Biochemist: How does a binder grip a surface where a small hydrophobic patch sits among carboxylates and amides, groups that are costly to strip of water without offering a partner? That is the problem at this site on a bacterial MqsR family toxin, from a type II toxin-antitoxin system.

The target sequence is: MGATYDLGLIKSLVAQNRYLITKSAMQTALEIGFDDVDIIECIVEELAESHFYKTMPAIMAKAVGLWQDVYRIYFRSQHVYLKLQINAQTKAVIISFKEDTSLH

The starting nanobody is: DVQLVESGGGVVQPGGSLRLSCVASGYTGDFNYMGWYRQAPGKEREKVAHIMLGGSIYYADSAKGRFTISRDESKNTVYLQMNSLRPEDTAAYYCRALSVTYVKFYWGQGTLVTVSS

A model of the two together, with the target as the first chain:
């Protein structure tokens, strides 16, 4: 019961500048004190398979084979909820990067 | 493993200019992200500027209009041209780069910039 997307591939795509951060993910990251380079650092340097929480279908569930992997990680004194996918153009997509409130 | 070596720091008067250079070891083109940070005594390290392969550039508010980041792809080198320097620009300046090969960020050892009257 592992992640849909290989985390090593996600990290490699991010390092290659083959990624997108959604507007909502960027906004919520900024709200907890993180810019785009902090998001990249978290994924590349800190995120591990042990942080994998679950896989879920995209909200627009009519997209066949569109799955999103959720990670939960303690990063720079913040509990972070991180949602990732790889899109059809083979880019890593950061769907969510926000405070993980499920621990309260 | 990757090494980043900064140069070009020194002592200048207010209003002066310096050009910092940082050379990264490794394959040509291995660094999509290259950037500059600085840390003044007693302060947190802060971003100054970064440049992506393909030309996307970011400047911190403190750097806009005075500093210019550029890169030489053939030499894995990033530059910071600093003009109109002020005493508050006094800091250790650090190069940072993200290696595609190693999937890891690296820091240089820093070069000191002192702006004093």
């Amino acid at each position: 019961m592992g992640a849909t997307y290989d985390l090593g591939l996600i990290k490699s795509l991010v390092a290659q500048n083959r990624y997108l951060i959604t507007k909502s993910a960027m906004q919520t990251a900024l709200e907890i004190g993180f810019d785009d380079v902090d998001i990249i650092e978290c994924i590349v340097e800190e995120l591990a398979e042990s942080h994998f929480y679950k896989t879920m279908p995209a909200i627009m569930a009519k997209a066949v084979g569109l799955w999103q992997d959720v990670y939960r990680i303690y990063f720079r004194s913040q509990h972070v909820y991180l949602k990732l996918q790889i899109n059809a153009q083979t880019k890593a997509v950061i769907i969510s990067f926000k405070e993980d409130t499920s621990l309260h | 493993d990757v090494q980043l070596v900064e140069s070009g720091g020194g002592v200048v008067q207010p209003g002066g200019s310096l050009r910092l250079s940082c050379v990264a070891s490794g394959y040509t083109g291995d660094f999509n992200y290259m950037g500059w940070y600085r840390q003044a005594p007693g302060k947190e390290r802060e971003k100054v500027a970064h440049i992506m392969l393909g030309g996307s550039i970011y400047y911190a508010d403190s750097a806009k209009g005075r500093f210019t980041i550029s890169r030489d792809e053939s030499k894995n080198t990033v530059y910071l041209q600093m003009n109109s320097l002020r005493p508050e620009d006094t800091a250790a300046y650090y190069c940072r780069a993200l290696s595609v090969t190693y999937v890891k960020f690296y820091w240089g050892q820093g070069t000191l910039v002192t702006v004093s009257s």

Structural biologist: Every structure and binding effect we discuss is computed, not measured. Residues are numbered sequentially along each chain, not by an antibody scheme. Each candidate is compared with the best design so far, the parent sequence.

Biochemist: Should I expect Y33R, L53I and F105M together to boost binding?

Structural biologist: No, expect a steep decline. In the parent sequence, Y33 in CDR1 rests against target V37, L53 in CDR2 grazes target N17, and F105 in CDR3 covers target V37, I40, E41 and E45. The candidate has no reliable bound arrangement. Losing two aromatic rings may be the cause, but no single mutation can be blamed.

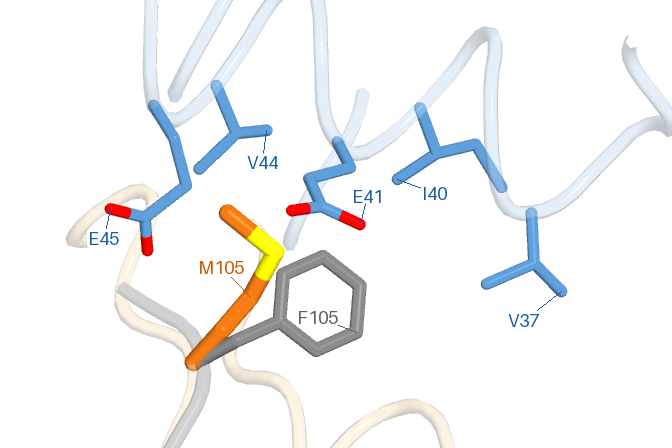
F105M overlaid on the parent's pose, with the old side chain gray, the new one orange, and target V37, I40, E41, V44 and E45 blue. Each close-up shows one of several predicted models, with close polar atoms joined by dashes; the discussion ignores those that don't recur across predictions.

Biochemist: Will N32L let the binder engage the target more strongly?

Structural biologist: No, less strongly, by prediction. N32 in CDR1 hydrogen-bonds to the backbone of target A15 and Q16. Leucine lies against target A15 and N17, but its side chain cannot make those bonds, which probably explains the loss.

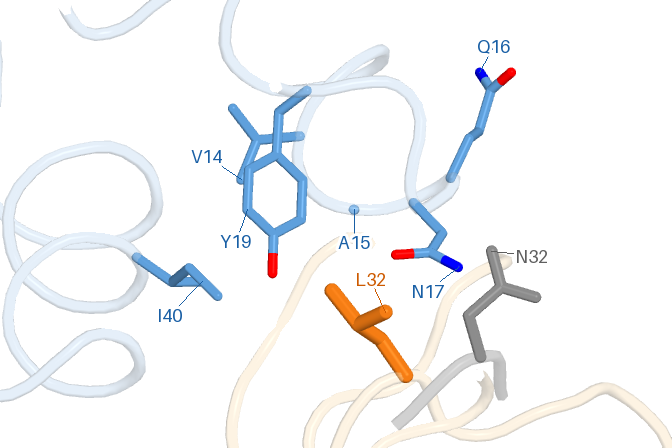
N32L beside target A15, Q16, N17 and Y19.

Biochemist: Is the K104I variant worth pursuing for binding?

Structural biologist: No, it is predicted to bind far worse. K104 in CDR3 only brushes target V44 and E45, yet with isoleucine the binder cannot be placed with confidence. Such slight contacts don't explain that, though positive charge may help near this acidic surface.

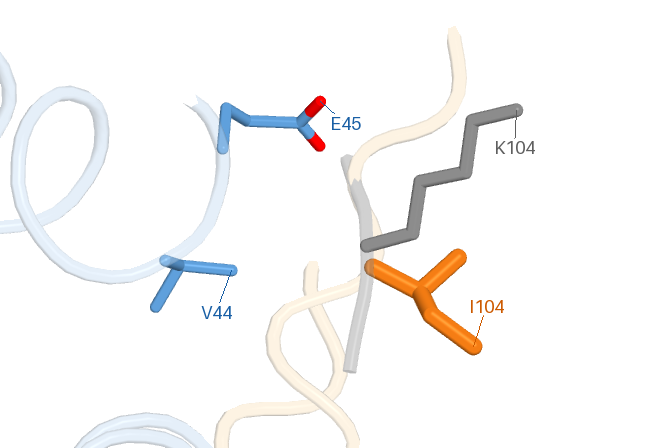
K104I overlaid on the parent's pose, with target V44 and E45.

Biochemist: Do Y33I, K104S and F105Y confer improved recognition of the target?

Structural biologist: No, modelled recognition worsens. The binder adopts a different pose, with its residue 33 leaving target V37 for L30 and G33. Binder S104 has no lasting contact, and Y105 merely skims target D36, giving up phenylalanine's broad packing. The three effects cannot be separated.

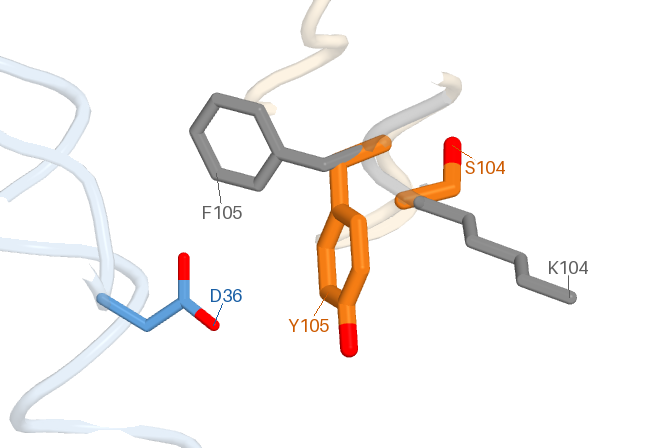
F105Y and K104S near target D36, with the old binder overlaid on the new pose.

Biochemist: Does the N32Y variant still hold onto the target as well as before?

Structural biologist: No, it is expected to hold on far less well. No dependable pose emerges. A bulky ring plausibly fits poorly where the small amide meets the backbone of target A15 and Q16. The starting design remains the parent sequence.

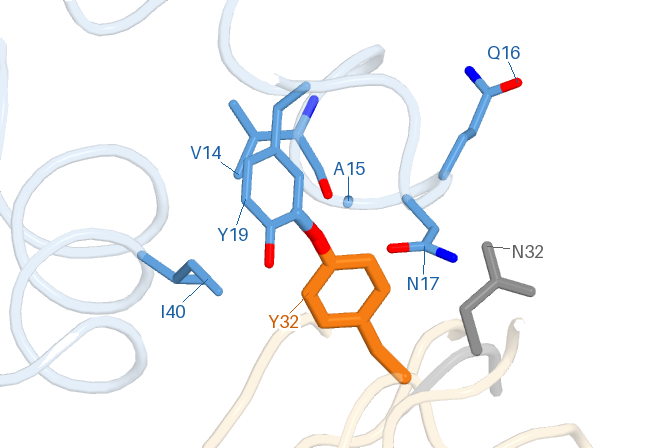
N32Y beside target A15, Q16, N17 and Y19.

Biochemist: For Y102L, which way does binding move, if at all?

Structural biologist: Upward: predicted binding improves, and Y102L enters the parent sequence. Neither residue at this CDR3 position steadily touches the target, so the effect looks indirect. Binder Y33 gains a hydrogen bond to target Y19 and packing against I40, and binder L53 reaches target Q16. Meanwhile, binder N32 loses its contacts with target Q16 and its packing against N17.

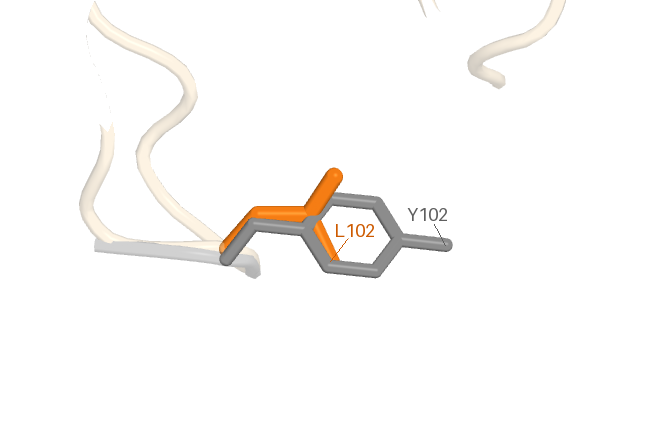
Y102L, with no target residue close enough to be drawn.

Biochemist: Should I expect M52F to boost binding?

Structural biologist: No, expect a decline. M52 in CDR2 lightly touches target N17 and Y19, whereas phenylalanine settles onto target V37 and I40. Binder Y33 loses its bond to target Y19 and its contact with I40, and binder L53 leaves target Q16. The two rings may compete for one patch, and the parent sequence keeps methionine.

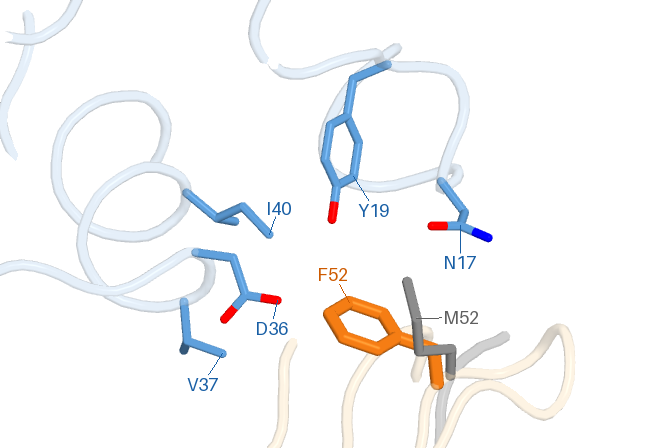
M52F with target N17, Y19, D36, V37 and I40.

Biochemist: Will Y33L, M52F and G54D together let the binder engage more strongly?

Structural biologist: Yes, more strongly in the prediction, and all three carry forward. L33 gives up the hydrogen bond to target Y19 but still covers V37 and I40. Binder F52 only skirts that patch, and D54 in CDR2 grazes target N17. Elsewhere, binder Y37 gains a hydrogen bond to target E41, and binder K47 and R96 add salt bridges to target D38 and E45, respectively, though binder F105 loses its backbone bond to E45. The smaller leucine may make room for phenylalanine, but this candidate cannot apportion credit.

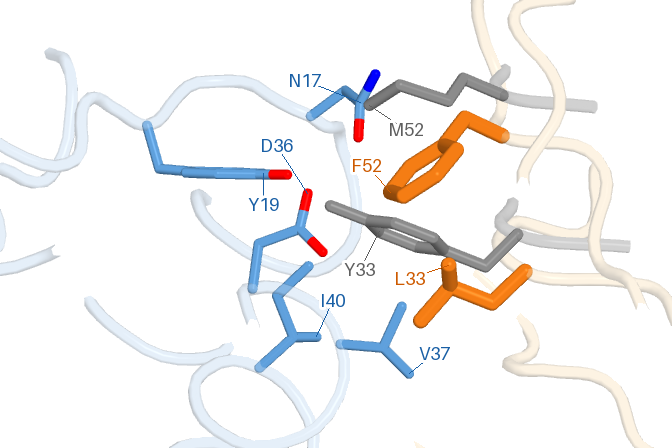
Y33L and M52F with target N17, Y19, D36, V37 and I40.

Biochemist: Is the reversion D54G worth pursuing for binding?

Structural biologist: No, its computed binding is far worse, so D54 stays. Glycine loses the faint contact with target N17. Binder N32 and Y37 lose their hydrogen bonds to target N17 and E41, and binder F52 replaces L33 against target I40. This isolates aspartate as important in this background. Its own contact is too small to explain why, but it might steady a loop that glycine leaves flexible.

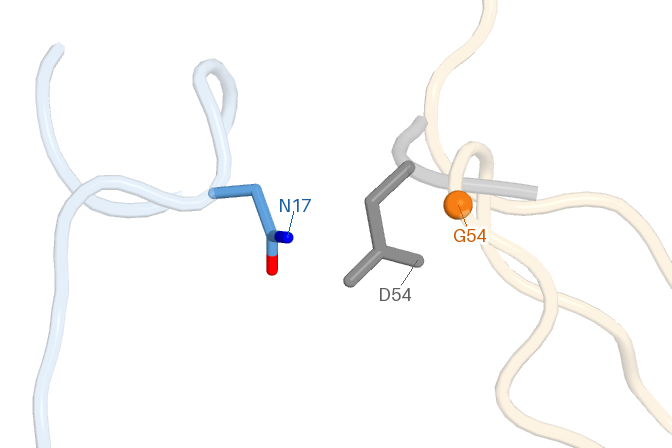
D54G near target N17.

Biochemist: Do F52D, Y58L and L98F confer improved recognition?

Structural biologist: No, predicted recognition worsens sharply, with no convincing complex. In the parent sequence, F52 borders target D36, V37 and I40, Y58 in CDR2 brushes target D35, and L98 in CDR3 sits on target A15. A carboxylate beside that acidic and hydrophobic patch could hurt, as could extra bulk against A15, but neither is isolated.

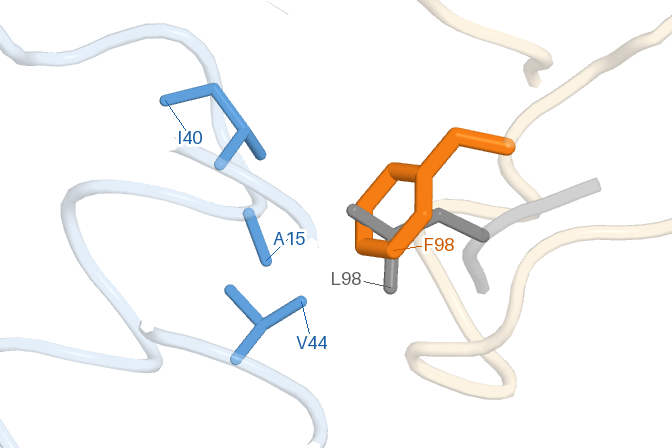
L98F with target A15, I40 and V44.

Biochemist: With D54N, L98W and V100K, does the binder still hold on as well?

Structural biologist: No, it is modelled as holding on much less well, and its placement becomes uncertain. The mutations remove the charge of binder D54, enlarge L98 where it meets target A15, and put a long charged chain where V100 in CDR3 lies against target A15 and Q16. Any of these could contribute.

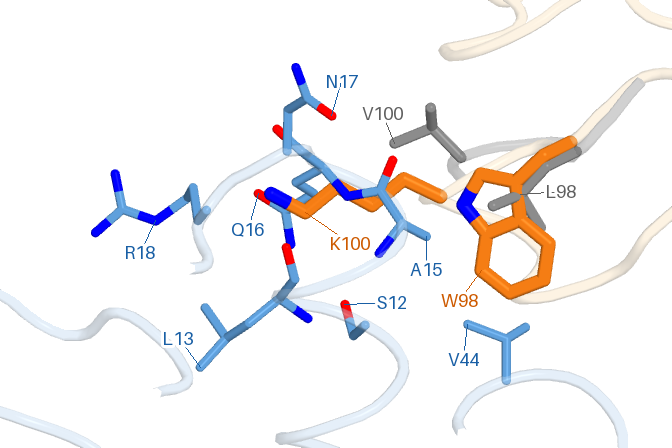
L98W and V100K overlaid on the parent's pose, near target S12, A15, Q16 and V44.

Biochemist: For Y58W, R96Y and L98I, what is the direction of any change?

Structural biologist: Downward: predicted binding deteriorates greatly, leaving no trustworthy pose. R96 in CDR3 forms salt bridges with target E41 and E45, which tyrosine cannot replace. That is a likely cost, although the candidate also alters the side chains facing target D35 and A15.

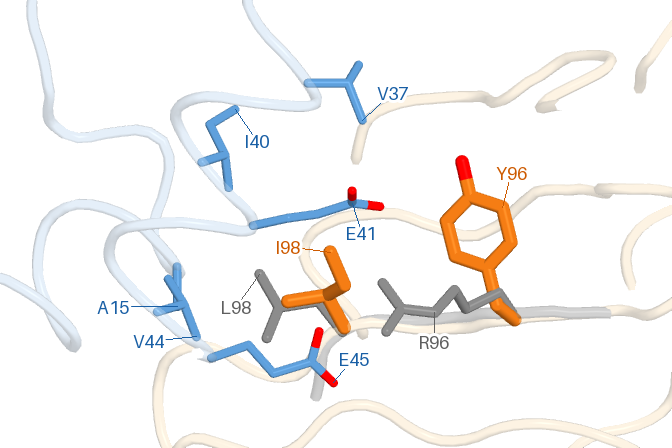
L98I and R96Y overlaid on the parent's pose, near target A15, I40, E41 and E45.

Biochemist: Should I expect D30G, N32L and Y58K to boost binding?

Structural biologist: No, expect essentially no change, so the parent sequence stands. Position 30 in CDR1 has no stable target contact either way. Binder L32 trades hydrogen bonds to target A15 and N17 for packing against them and I40, while binder K58 meets target D35 and forms a salt bridge with D36. Gains and losses may cancel.

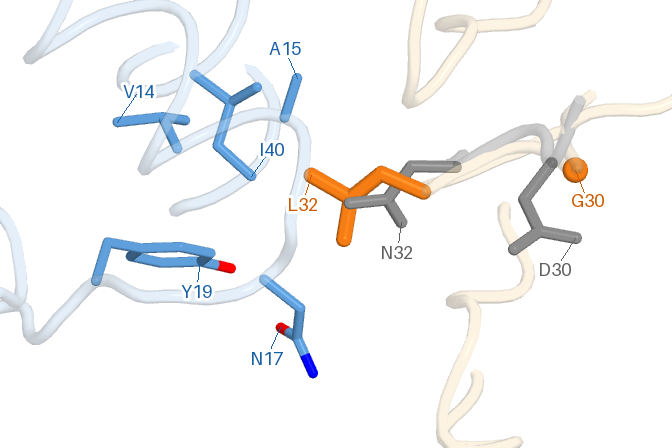
N32L and D30G with target A15, N17, Y19 and I40.

Biochemist: Will Y58K alone let the binder engage more strongly?

Structural biologist: Yes, stronger engagement is predicted, and K58 joins the parent sequence. Where tyrosine hardly reaches target D35, lysine forms salt bridges with both D35 and D36, a natural pairing for a flexible cation. This suggests that the previous candidate's other mutations offset the benefit, with N32L the likelier cause given its earlier result.

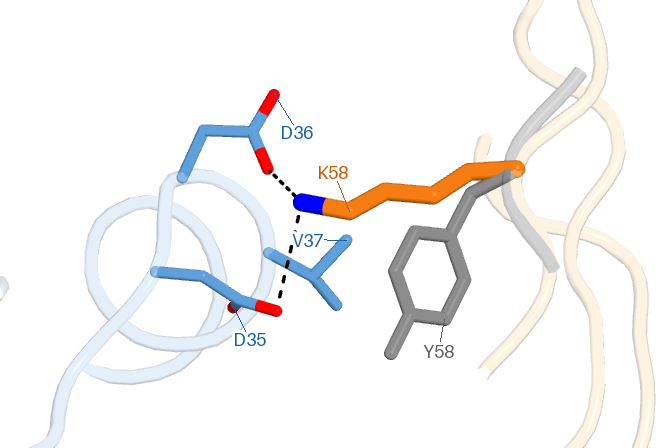
Y58K with target D35, D36 and V37.

Biochemist: Is the L33T variant worth pursuing for binding?

Structural biologist: No, it is expected to bind worse. Leucine nestles against target V37 and I40, which the shorter, more polar threonine scarcely reaches. Binder F105 picks up contact with target I40, apparently too little to compensate, so L33 stays.

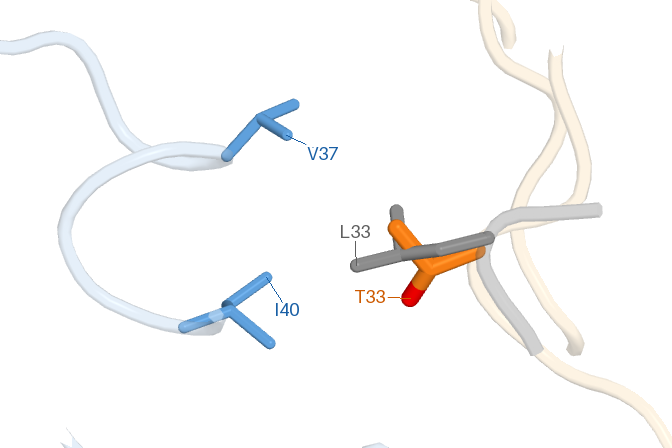
L33T with target V37 and I40.

Biochemist: Does N32Q confer improved recognition?

Structural biologist: No, computed recognition is about the same, and N32 is kept. Glutamine preserves the hydrogen bond to target N17 and leans on A15 instead of bonding to its backbone, while binder L98 gains contact with target V44. Set beside leucine and tyrosine, this suggests that an amide suits the position.

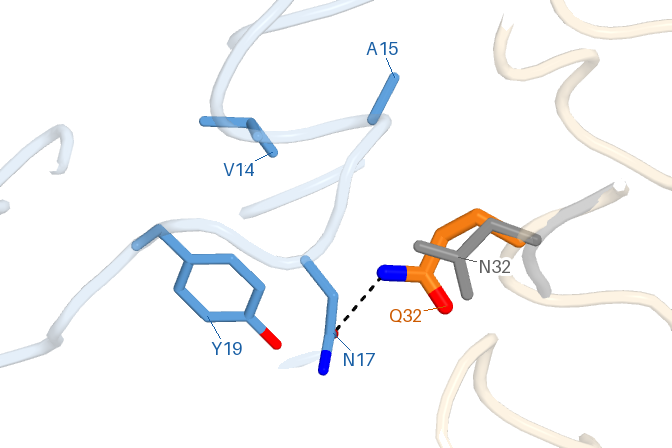
N32Q with target V14, A15, N17 and Y19.

Biochemist: Which design comes out best overall?

Structural biologist: The one carrying Y33L, M52F, G54D, Y58K and Y102L. It is predicted to bind far better than the start, with a confidently modelled interface.

Its sequence is: DVQLVESGGGVVQPGGSLRLSCVASGYTGDFNLMGWYRQAPGKEREKVAHIFLDGSIKYADSAKGRFTISRDESKNTVYLQMNSLRPEDTAAYYCRALSVTLVKFYWGQGTLVTVSS

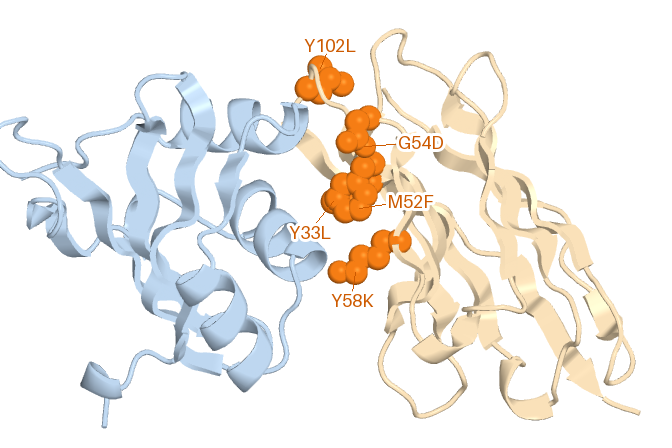
The whole final complex, with the target pale blue, the binder pale orange, and side chains that differ from the start as orange spheres.

Biochemist: So what does this target want from a binder?

Structural biologist: The predictions favor cations facing its carboxylates: binder K58 at target D35 and D36, framework K47 at target D35 and D38, and binder R96 at target E41 and E45. The binder's framework Y37 adds a hydrogen bond to that same E41.

They also favor hydrophobic side chains of suitable size, with binder L33 on target V37 and I40, binder L98 and V100 around target A15, and binder F105 across target E41, V44 and E45. Support for the last three rests on contacts and combined mutations. At the polar edge, they favor an amide at binder position 32 beside target N17. Binder D54, L102 and K104 are preferred over the alternatives tried, despite little or no direct contact.

The changes they disfavor are leucine or tyrosine at binder position 32, threonine at 33, F52 alongside Y33, glycine at 54 once L33 and F52 are present, and isoleucine at 104.